# A nanobody against a Mov34/MPN/PAD-1 family protein

How can a binder cover greasy side chains while satisfying the polar groups beside them? That is the problem posed by this site on a Mov34/MPN/PAD-1 family protein from Ilumatobacter, where a helix meets neighboring loops. All structures and binding outcomes here are computed, not measured.

Target sequence: MIEISRDAYNQIIGEALDEYPLEMCGLLVGPSPDRAPEFHATRNDDASARVYTVNPKDFMRIDMAADERGWEINGVVHSHTHSEPYPSATDVAAAVGPHWHYVIVSLKRQAPEVRSYRIADGEIIEEQIAVL

Starting nanobody: QVQLQESGGGLVQPGGSLRLSCAASGDIRSFVKLGWYRQSPGKQRELVATILDGDRPYHVYSVKGRFTISRENAKNAWYLQMNSLKPEDTGVYYCHAKDSLVRESWGQGTQVTVSS

The predicted pose of the binder on its target:
């Protein structure tokens, strides 16, 4: 399970809608591995409706700011503009490790659908999101 | 280049209603996204409501149940009905559109002030 603040959850959906029809991406930041009170939007270096790459300078800035306050990046968020809220083969191949949360916002259907996953050794496990 | 023009802003008391209109100079069916954004003093512009692909409306959490986005293809226009207005809704409201080539159009903005 990942705990995401109401503000962060709303920002995730807002950023996905702002970037439509392109994929958005960003990072989850929190005081512990499974808590994300903050979402930080990042530039998507691919500028694409199908793939994403978190801008390395944005990553470094966010990582350094988190470290200064004893926090960590604990996940990544991206949007699917026309597909299910489920990791693609590309997403799985690019996964950093089992300790991150992989949050996907799908804009395929009538309303935004948000799901979270753990990815370990190519295995995808859906987890619950608690919005606080 | 499609031109957008907002109307319907003004001064209103808390609990009141306003209806914003966005008139486009071209066929709005060519847009994949129609939207309303607002900017409060000292803050960044934020999404308020949007229609994706002509028929998928979304309202941000802070306005859900109070604001309603709608469109009228025959008039090349879309609207924001704002009910139960609060002081925190005060700001400049902009209409916005994107086409399938990610080309953006913005209106010049209309002031909405909610004050007793």
């Amino acid at each position: 399970m990942i705990e995401i603040s109401r503000d962060a959850y709303n920002q995730i959906i807002g950023e996905a809608l702002d970037e439509y029809p392109l994929e958005m991406c960003g990072l989850l930041v929190g005081p512990s591995p499974d808590r994300a009170p903050e979402f930080h939007a990042t530039r998507n270096d691919d500028a694409s409706a199908r793939v994403y790459t978190v801008n390395p300078k944005d990553f470094m800035r966010i990582d350094m700011a988190a470290d200064e306050r004893g926090w960590e990046i604990n996940g990544v968020v991206h949007s699917h503009t026309h597909s299910e809220p489920y990791p693609s083969a590309t997403d799985v191949a690019a996964a950093v490790g089992p300790h991150w949360h992989y949050v996907i916002v799908s804009l395929k259907r009538q309303a935004p659908e948000v799901r979270s996953y753990r990815i370990a050794d190519g295995e995808i496990i859906e987890e619950q999101i608690a919005v606080l | 280049q499609v031109q957008l023009q907002e109307s319907g802003g003004g001064l209103v008391q808390p609990g009141g209603s306003l209806r914003l209109s966005c008139a486009a100079s071209g066929d709005i069916r060519s847009f994949v996204k129609l939207g309303w954004y607002r900017q409060s003093p000292g803050k960044q512009r934020e999404l308020v409501a949007t229609i994706l692909d002509g028929d998928r409306p979304y309202h941000v959490y802070s306005v859900k149940g109070r604001f309603t986005i709608s469109r009228e293809n025959a008039k090349n226009a879309w609207y924001l009905q704002m009910n139960s207005l609060k002081p925190e809704d005060t700001g400049v409201y902009y209409c916005h559109a994107k086409d399938s080539l990610v080309r953006e159009s913005w209106g010049q903005g209309t002031q909405v002030t909610v004050s007793s």

Numbering is sequential along each chain, not by antibody convention. Every mutation is in the binder, and each design is compared with its parent, the best design so far.

## The CDR loops around target Leu17 and Tyr20

True or false: combining p.Leu52Gly, p.Asp53Met, p.Arg56Leu and p.Val102Leu boosts affinity?

Prediction: False; affinity falls sharply, and no reliable pose emerges. In the parent, Leu52, Asp53 and Arg56 all engage target Tyr20, while binder Val102 touches target Pro21 and Leu22. Losing packing and hydrogen bonds around the tyrosine may be responsible, but no mutation is isolated.

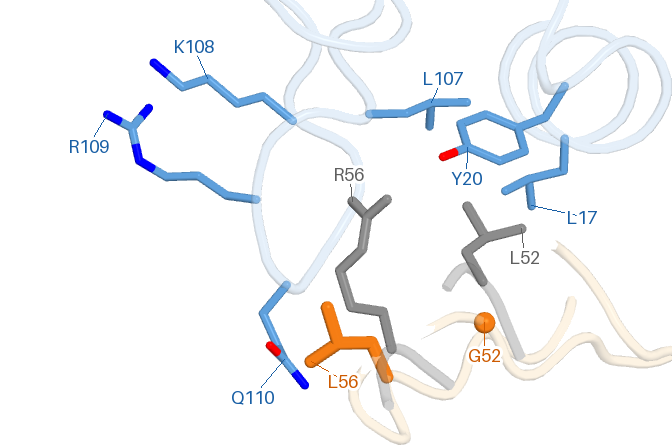
Mutations p.Arg56Leu and p.Leu52Gly on the parent's pose, with old side chains gray, new ones orange and target residues, including Leu17 and Tyr20, blue. Here and below, any dashes link polar atoms that lie close in one sampled model; a bond that most other predictions lack is treated as absent in the text.

In which direction does p.Lys98Leu push binding?

Prediction: Steeply downward, leaving no dependable pose. The parent's Lys98, in CDR3, donates hydrogen bonds to the backbone of target Asp18 and Tyr20. Carbonyls at a helix end suit a positive amine, which leucine presumably cannot replace.

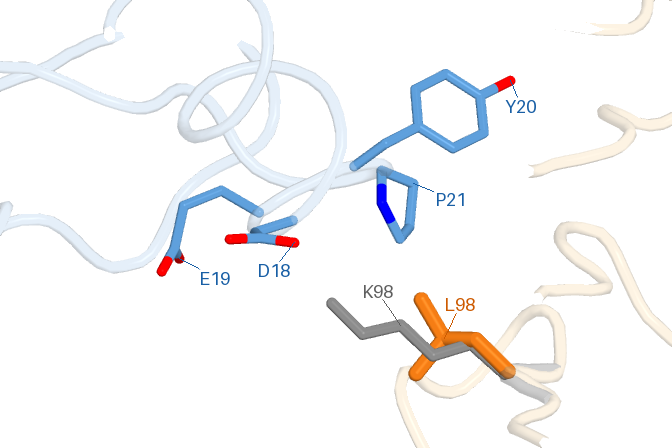
Mutation p.Lys98Leu on the parent's pose, near target Asp18 and Tyr20.

How does p.Tyr58Phe change the interaction?

Prediction: It strengthens it, and this design becomes the parent. The CDR2 ring keeps target Leu17 and Pro112, leaves Ile13, and gains Gln110 and Ala111. Without its hydroxyl, it may settle better against that loop, although binder Val32, Leu52 and Arg56 lose some packing.

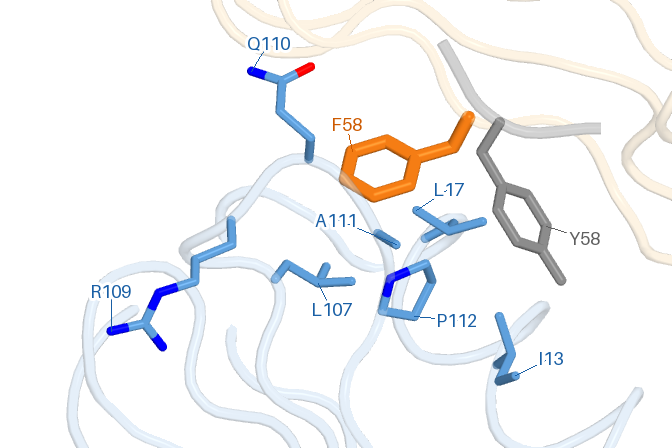
Mutation p.Tyr58Phe among target Ile13, Leu17 and Gln110 through Pro112.

True or false: p.Leu52Tyr raises affinity?

Prediction: False; affinity drops greatly, with no trustworthy pose. The parent's Leu52, in CDR2, rests against target Tyr20, where a larger, rigid ring may not fit.

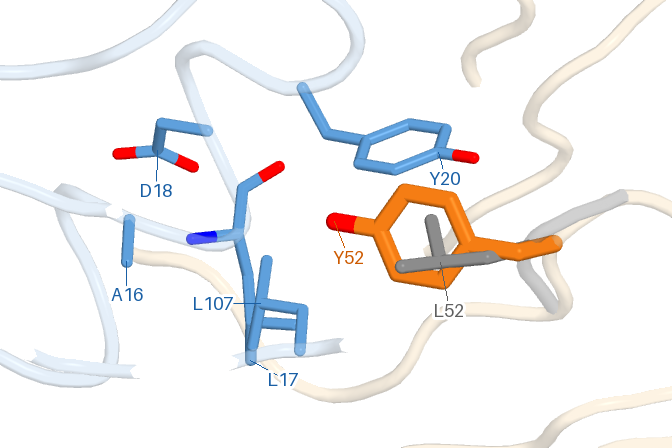
Mutation p.Leu52Tyr on the parent's pose, beside target Leu17 and Tyr20.

Which way do p.Thr50Ser, p.Leu52Ile, p.Arg56His and p.Phe58Leu together move binding?

Prediction: Far downward, and the pose is uncertain. Binder Thr50 and Phe58 both cover target Leu17 in the parent. Smaller replacements could loosen that cover, and histidine may fall short of the target backbone that arginine reaches, but the effects are inseparable.

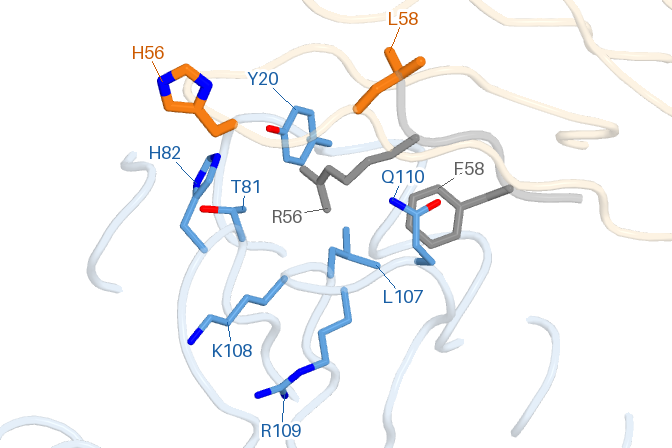
Mutations p.Phe58Leu and p.Arg56His on the parent's pose, near target Tyr20 and Leu107 through Gln110.

How do p.Val32Leu, p.Thr50Ile, p.Phe58Trp and p.Val102Ile together alter the interaction?

Prediction: They weaken it. Binder positions 32 and 50 keep their partners, while 102 shifts from target Leu22 to Pro21. Tryptophan trades target Gln110 and Ala111 for Ile13, echoing the starting tyrosine, which may contribute to the decline.

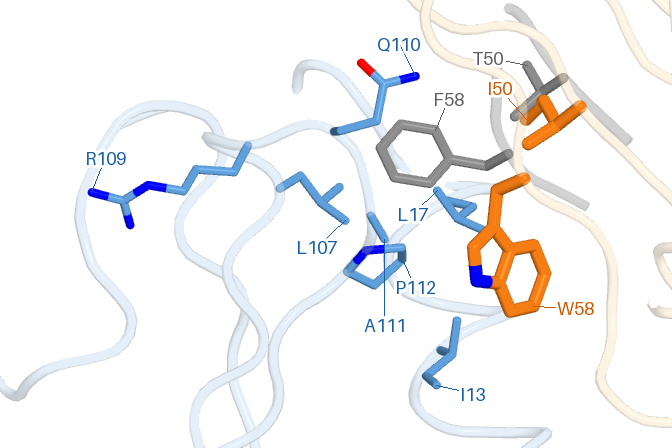
Mutations p.Phe58Trp and p.Thr50Ile near target Ile13, Leu17 and Pro112.

True or false: p.Leu52Gln, p.Asp55Thr, p.Phe58Tyr and p.Lys98Ser jointly boost affinity?

Prediction: False; affinity plunges, and no convincing complex forms. Serine is probably too short to reach the backbone of target Asp18 and Tyr20 as lysine does. The polar glutamine and restored tyrosine hydroxyl may add to the cost.

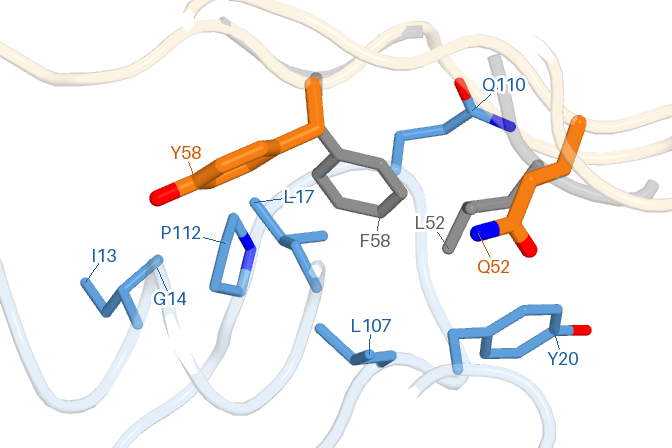
Mutations p.Phe58Tyr and p.Leu52Gln on the parent's pose, near target Leu17, Tyr20 and Pro112.

## CDR2 and the target loops

In which direction does p.Arg56Lys push binding?

Prediction: Nowhere; it stays about level, and the parent is retained. Lysine preserves arginine's hydrogen bonds to the backbone of target Leu107 and Lys108 but loses the bond to Tyr20, suggesting that the latter is dispensable.

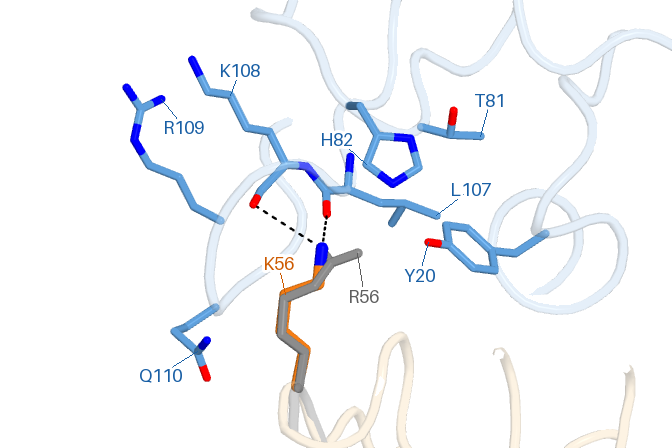
Mutation p.Arg56Lys beside target Tyr20, Leu107 and Lys108.

How does p.Arg56Tyr change the interaction?

Prediction: It weakens it. Tyrosine bonds to the backbone of target Arg109 and lies against Arg109 and Gln110, giving up the bonds to Tyr20, Leu107 and Lys108. A flexible, positive donor seems better suited to these carbonyls.

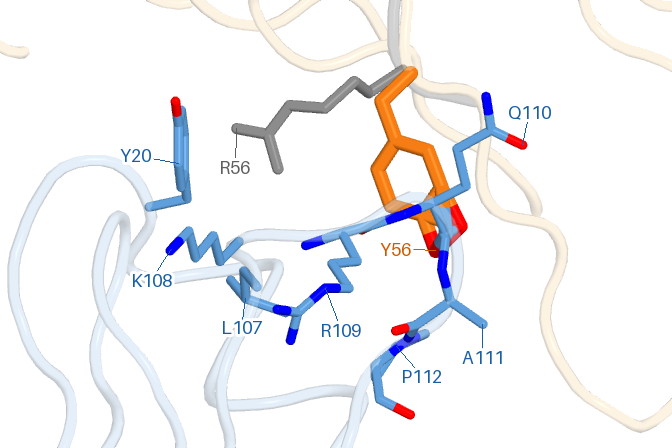
Mutation p.Arg56Tyr near target Tyr20, Arg109 and Gln110.

True or false: p.Leu52Lys increases affinity?

Prediction: False; affinity falls a long way, without a credible pose. Replacing leucine with a charged side chain probably spoils the nonpolar contact with target Tyr20.

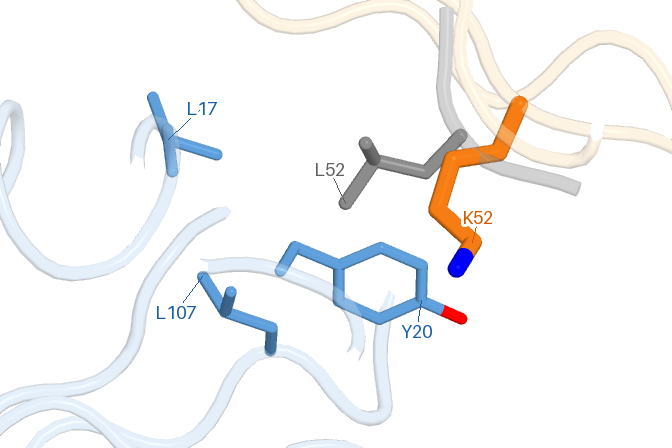
Mutation p.Leu52Lys on the parent's pose, near target Leu17, Tyr20 and Leu107.

Which way does p.Asp55Tyr move binding?

Prediction: Downward. Binder Asp55 only grazes target Gln110, and tyrosine finds no lasting partner. Binder Arg56 loses its bond to target Tyr20, but p.Arg56Lys tolerates that loss, so the contacts leave this result unexplained.

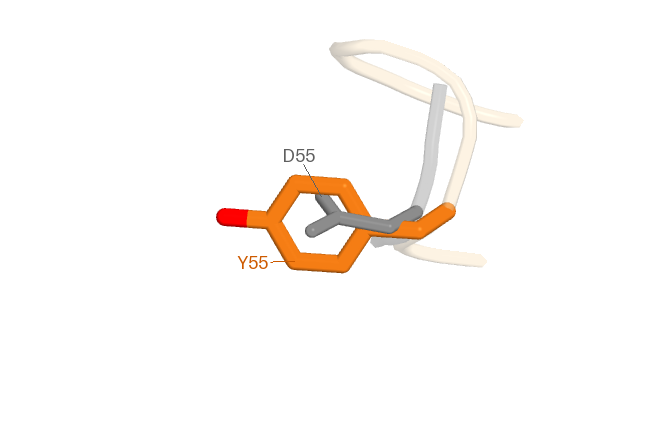
Mutation p.Asp55Tyr, with no target residue close enough to draw.

## The CDR loops along the helix and its surroundings

What does p.Lys33Ser do to the interaction?

Prediction: It weakens it severely. The parent's Lys33, in CDR1, hydrogen-bonds to the backbone of target Leu17 and Asp18. Serine makes no stable contact and the binder sits differently, suggesting that lysine anchors the pose.

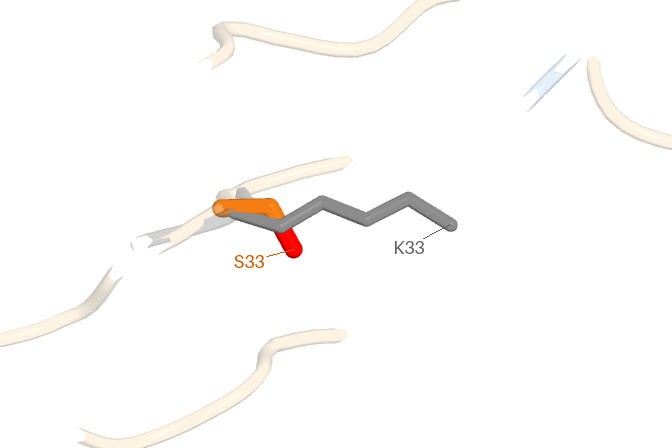
Mutation p.Lys33Ser, with the parent laid onto the new pose and no target residue within drawing range.

True or false: combining p.Thr50Asn, p.Leu52Met, p.Asp55Val and p.Arg56Phe boosts affinity?

Prediction: False; affinity drops steeply, and the pose is unresolved. Phenylalanine cannot supply arginine's hydrogen bonds to target Tyr20, Leu107 and Lys108, though altered packing on target Leu17 and Tyr20 could matter too.

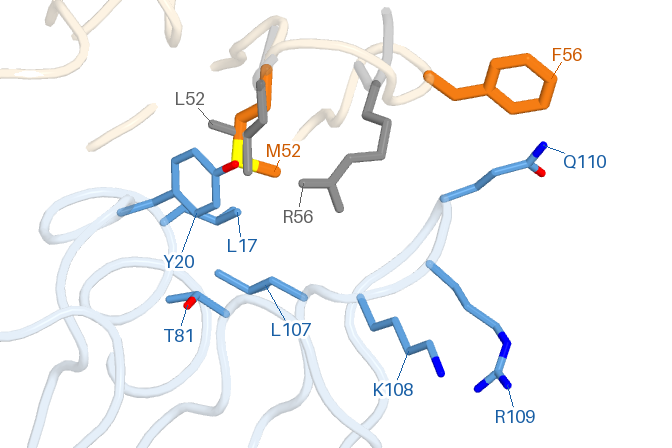
Mutations p.Arg56Phe and p.Leu52Met near target Leu17, Tyr20 and Leu107.

In which direction do p.Asp55Asn, p.Arg56Lys, p.Pro57Ile and p.Leu101Arg together push binding?

Prediction: Upward, and all four pass into the new parent. Binder Lys56 keeps the backbone bond to target Leu107, loses those to Tyr20 and Lys108, and leans against Arg109 and Gln110. Binder positions 55 and 57 still only brush target Gln110, and 101, in CDR3, still has no steady partner. Since p.Arg56Lys alone is about neutral, the gain seems to need at least one companion, but the contacts do not reveal which.

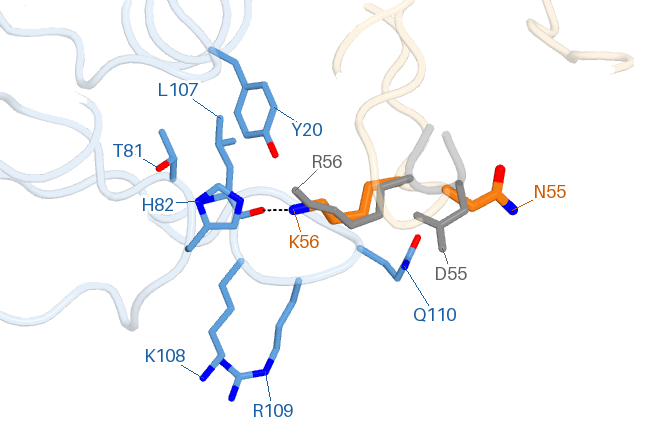
Mutations p.Arg56Lys and p.Asp55Asn near target Tyr20 and Leu107 through Gln110.

How do p.Val32Met, p.Leu52Phe, p.Asp53Asn and p.Asp99Thr together change the interaction?

Prediction: They weaken it greatly. Binder Phe52 adds target Leu17 and binder Asn53 keeps its bond to target Tyr20, but Met32 loses that tyrosine, and position 99 remains unengaged. Binder Lys33 also loses target Asp18, while binder Phe58 slips from target Gln110 and Ala111 toward Ile13. Added bulk may be displacing these neighbors.

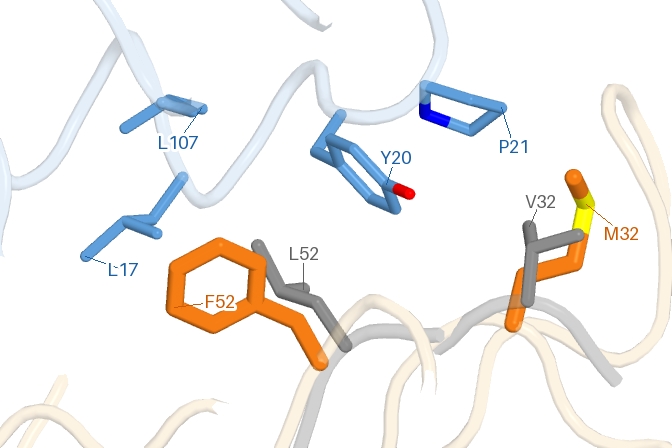
Mutations p.Leu52Phe and p.Val32Met beside target Leu17, Tyr20 and Pro21.

True or false: p.Lys33Gln, p.Leu52Tyr, p.Asp53Leu and p.Asp99Val jointly raise affinity?

Prediction: False; affinity falls sharply, with no reliable pose. The binder gives up a positive charge at the target helix end and aspartate's hydrogen bond to target Tyr20. Since p.Leu52Tyr alone badly hurts an earlier parent, several causes are plausible.

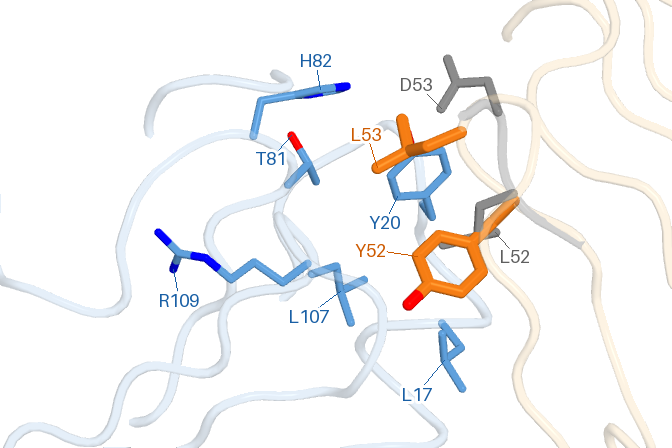
Mutations p.Asp53Leu and p.Leu52Tyr on the parent's pose, near target Tyr20, Thr81 and His82.

Which way does p.Lys33Ile push binding?

Prediction: Far downward, with no well-defined pose. Isoleucine's side chain cannot bond to the backbone of target Leu17 and Asp18. Taken with the serine result, this suggests a need for both reach and a donor group.

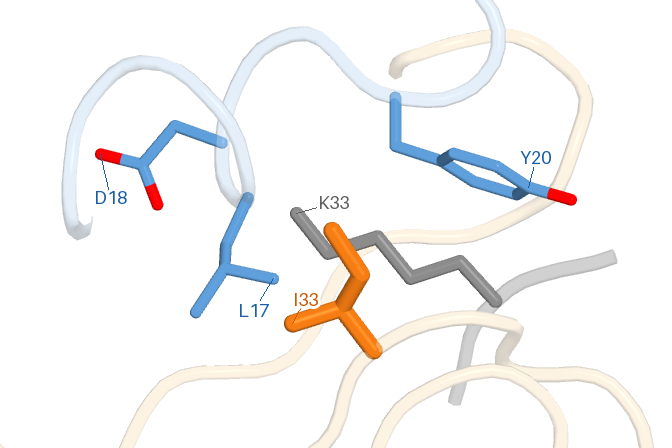
Mutation p.Lys33Ile beside target Leu17, Asp18 and Tyr20.

## The whole interface

The best design carries p.Asp55Asn, p.Arg56Lys, p.Pro57Ile, p.Tyr58Phe and p.Leu101Arg. It is predicted to bind better than the starting nanobody, and its interface is modelled with moderate confidence.

Final sequence: QVQLQESGGGLVQPGGSLRLSCAASGDIRSFVKLGWYRQSPGKQRELVATILDGNKIFHVYSVKGRFTISRENAKNAWYLQMNSLKPEDTGVYYCHAKDSRVRESWGQGTQVTVSS

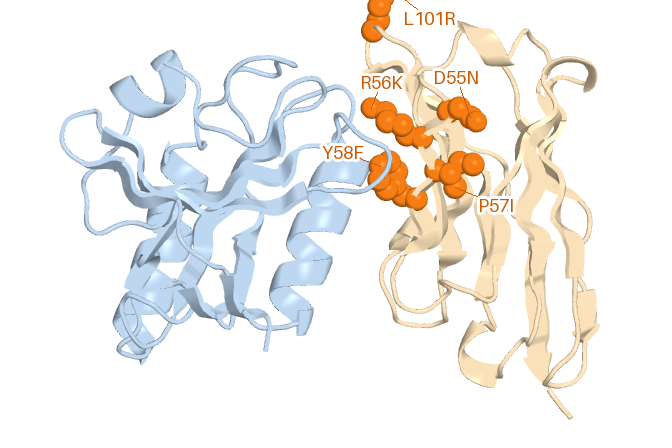
The final complex, with the target pale blue, the binder pale orange and the mutated side chains as orange spheres.

The predictions favor long, positive side chains that reach the target's backbone. Binder Lys33 and Lys98 serve the helix end around target Leu17 through Tyr20, while lysine or arginine at binder position 56 serves the loop at target Leu107.

They also favor closely fitted nonpolar groups: binder Leu52 against target Tyr20, and binder Phe58 between target Leu17 and Pro112. Binder Asp53, bonded to target Tyr20, and binder Val32 and Val102, beside target Pro21, are worth keeping, though none is tested alone.

The changes to avoid, on these predictions, are short or nonpolar replacements for binder Lys33 and Lys98, a ring or a charge at 52, and tyrosine at 55 or 56.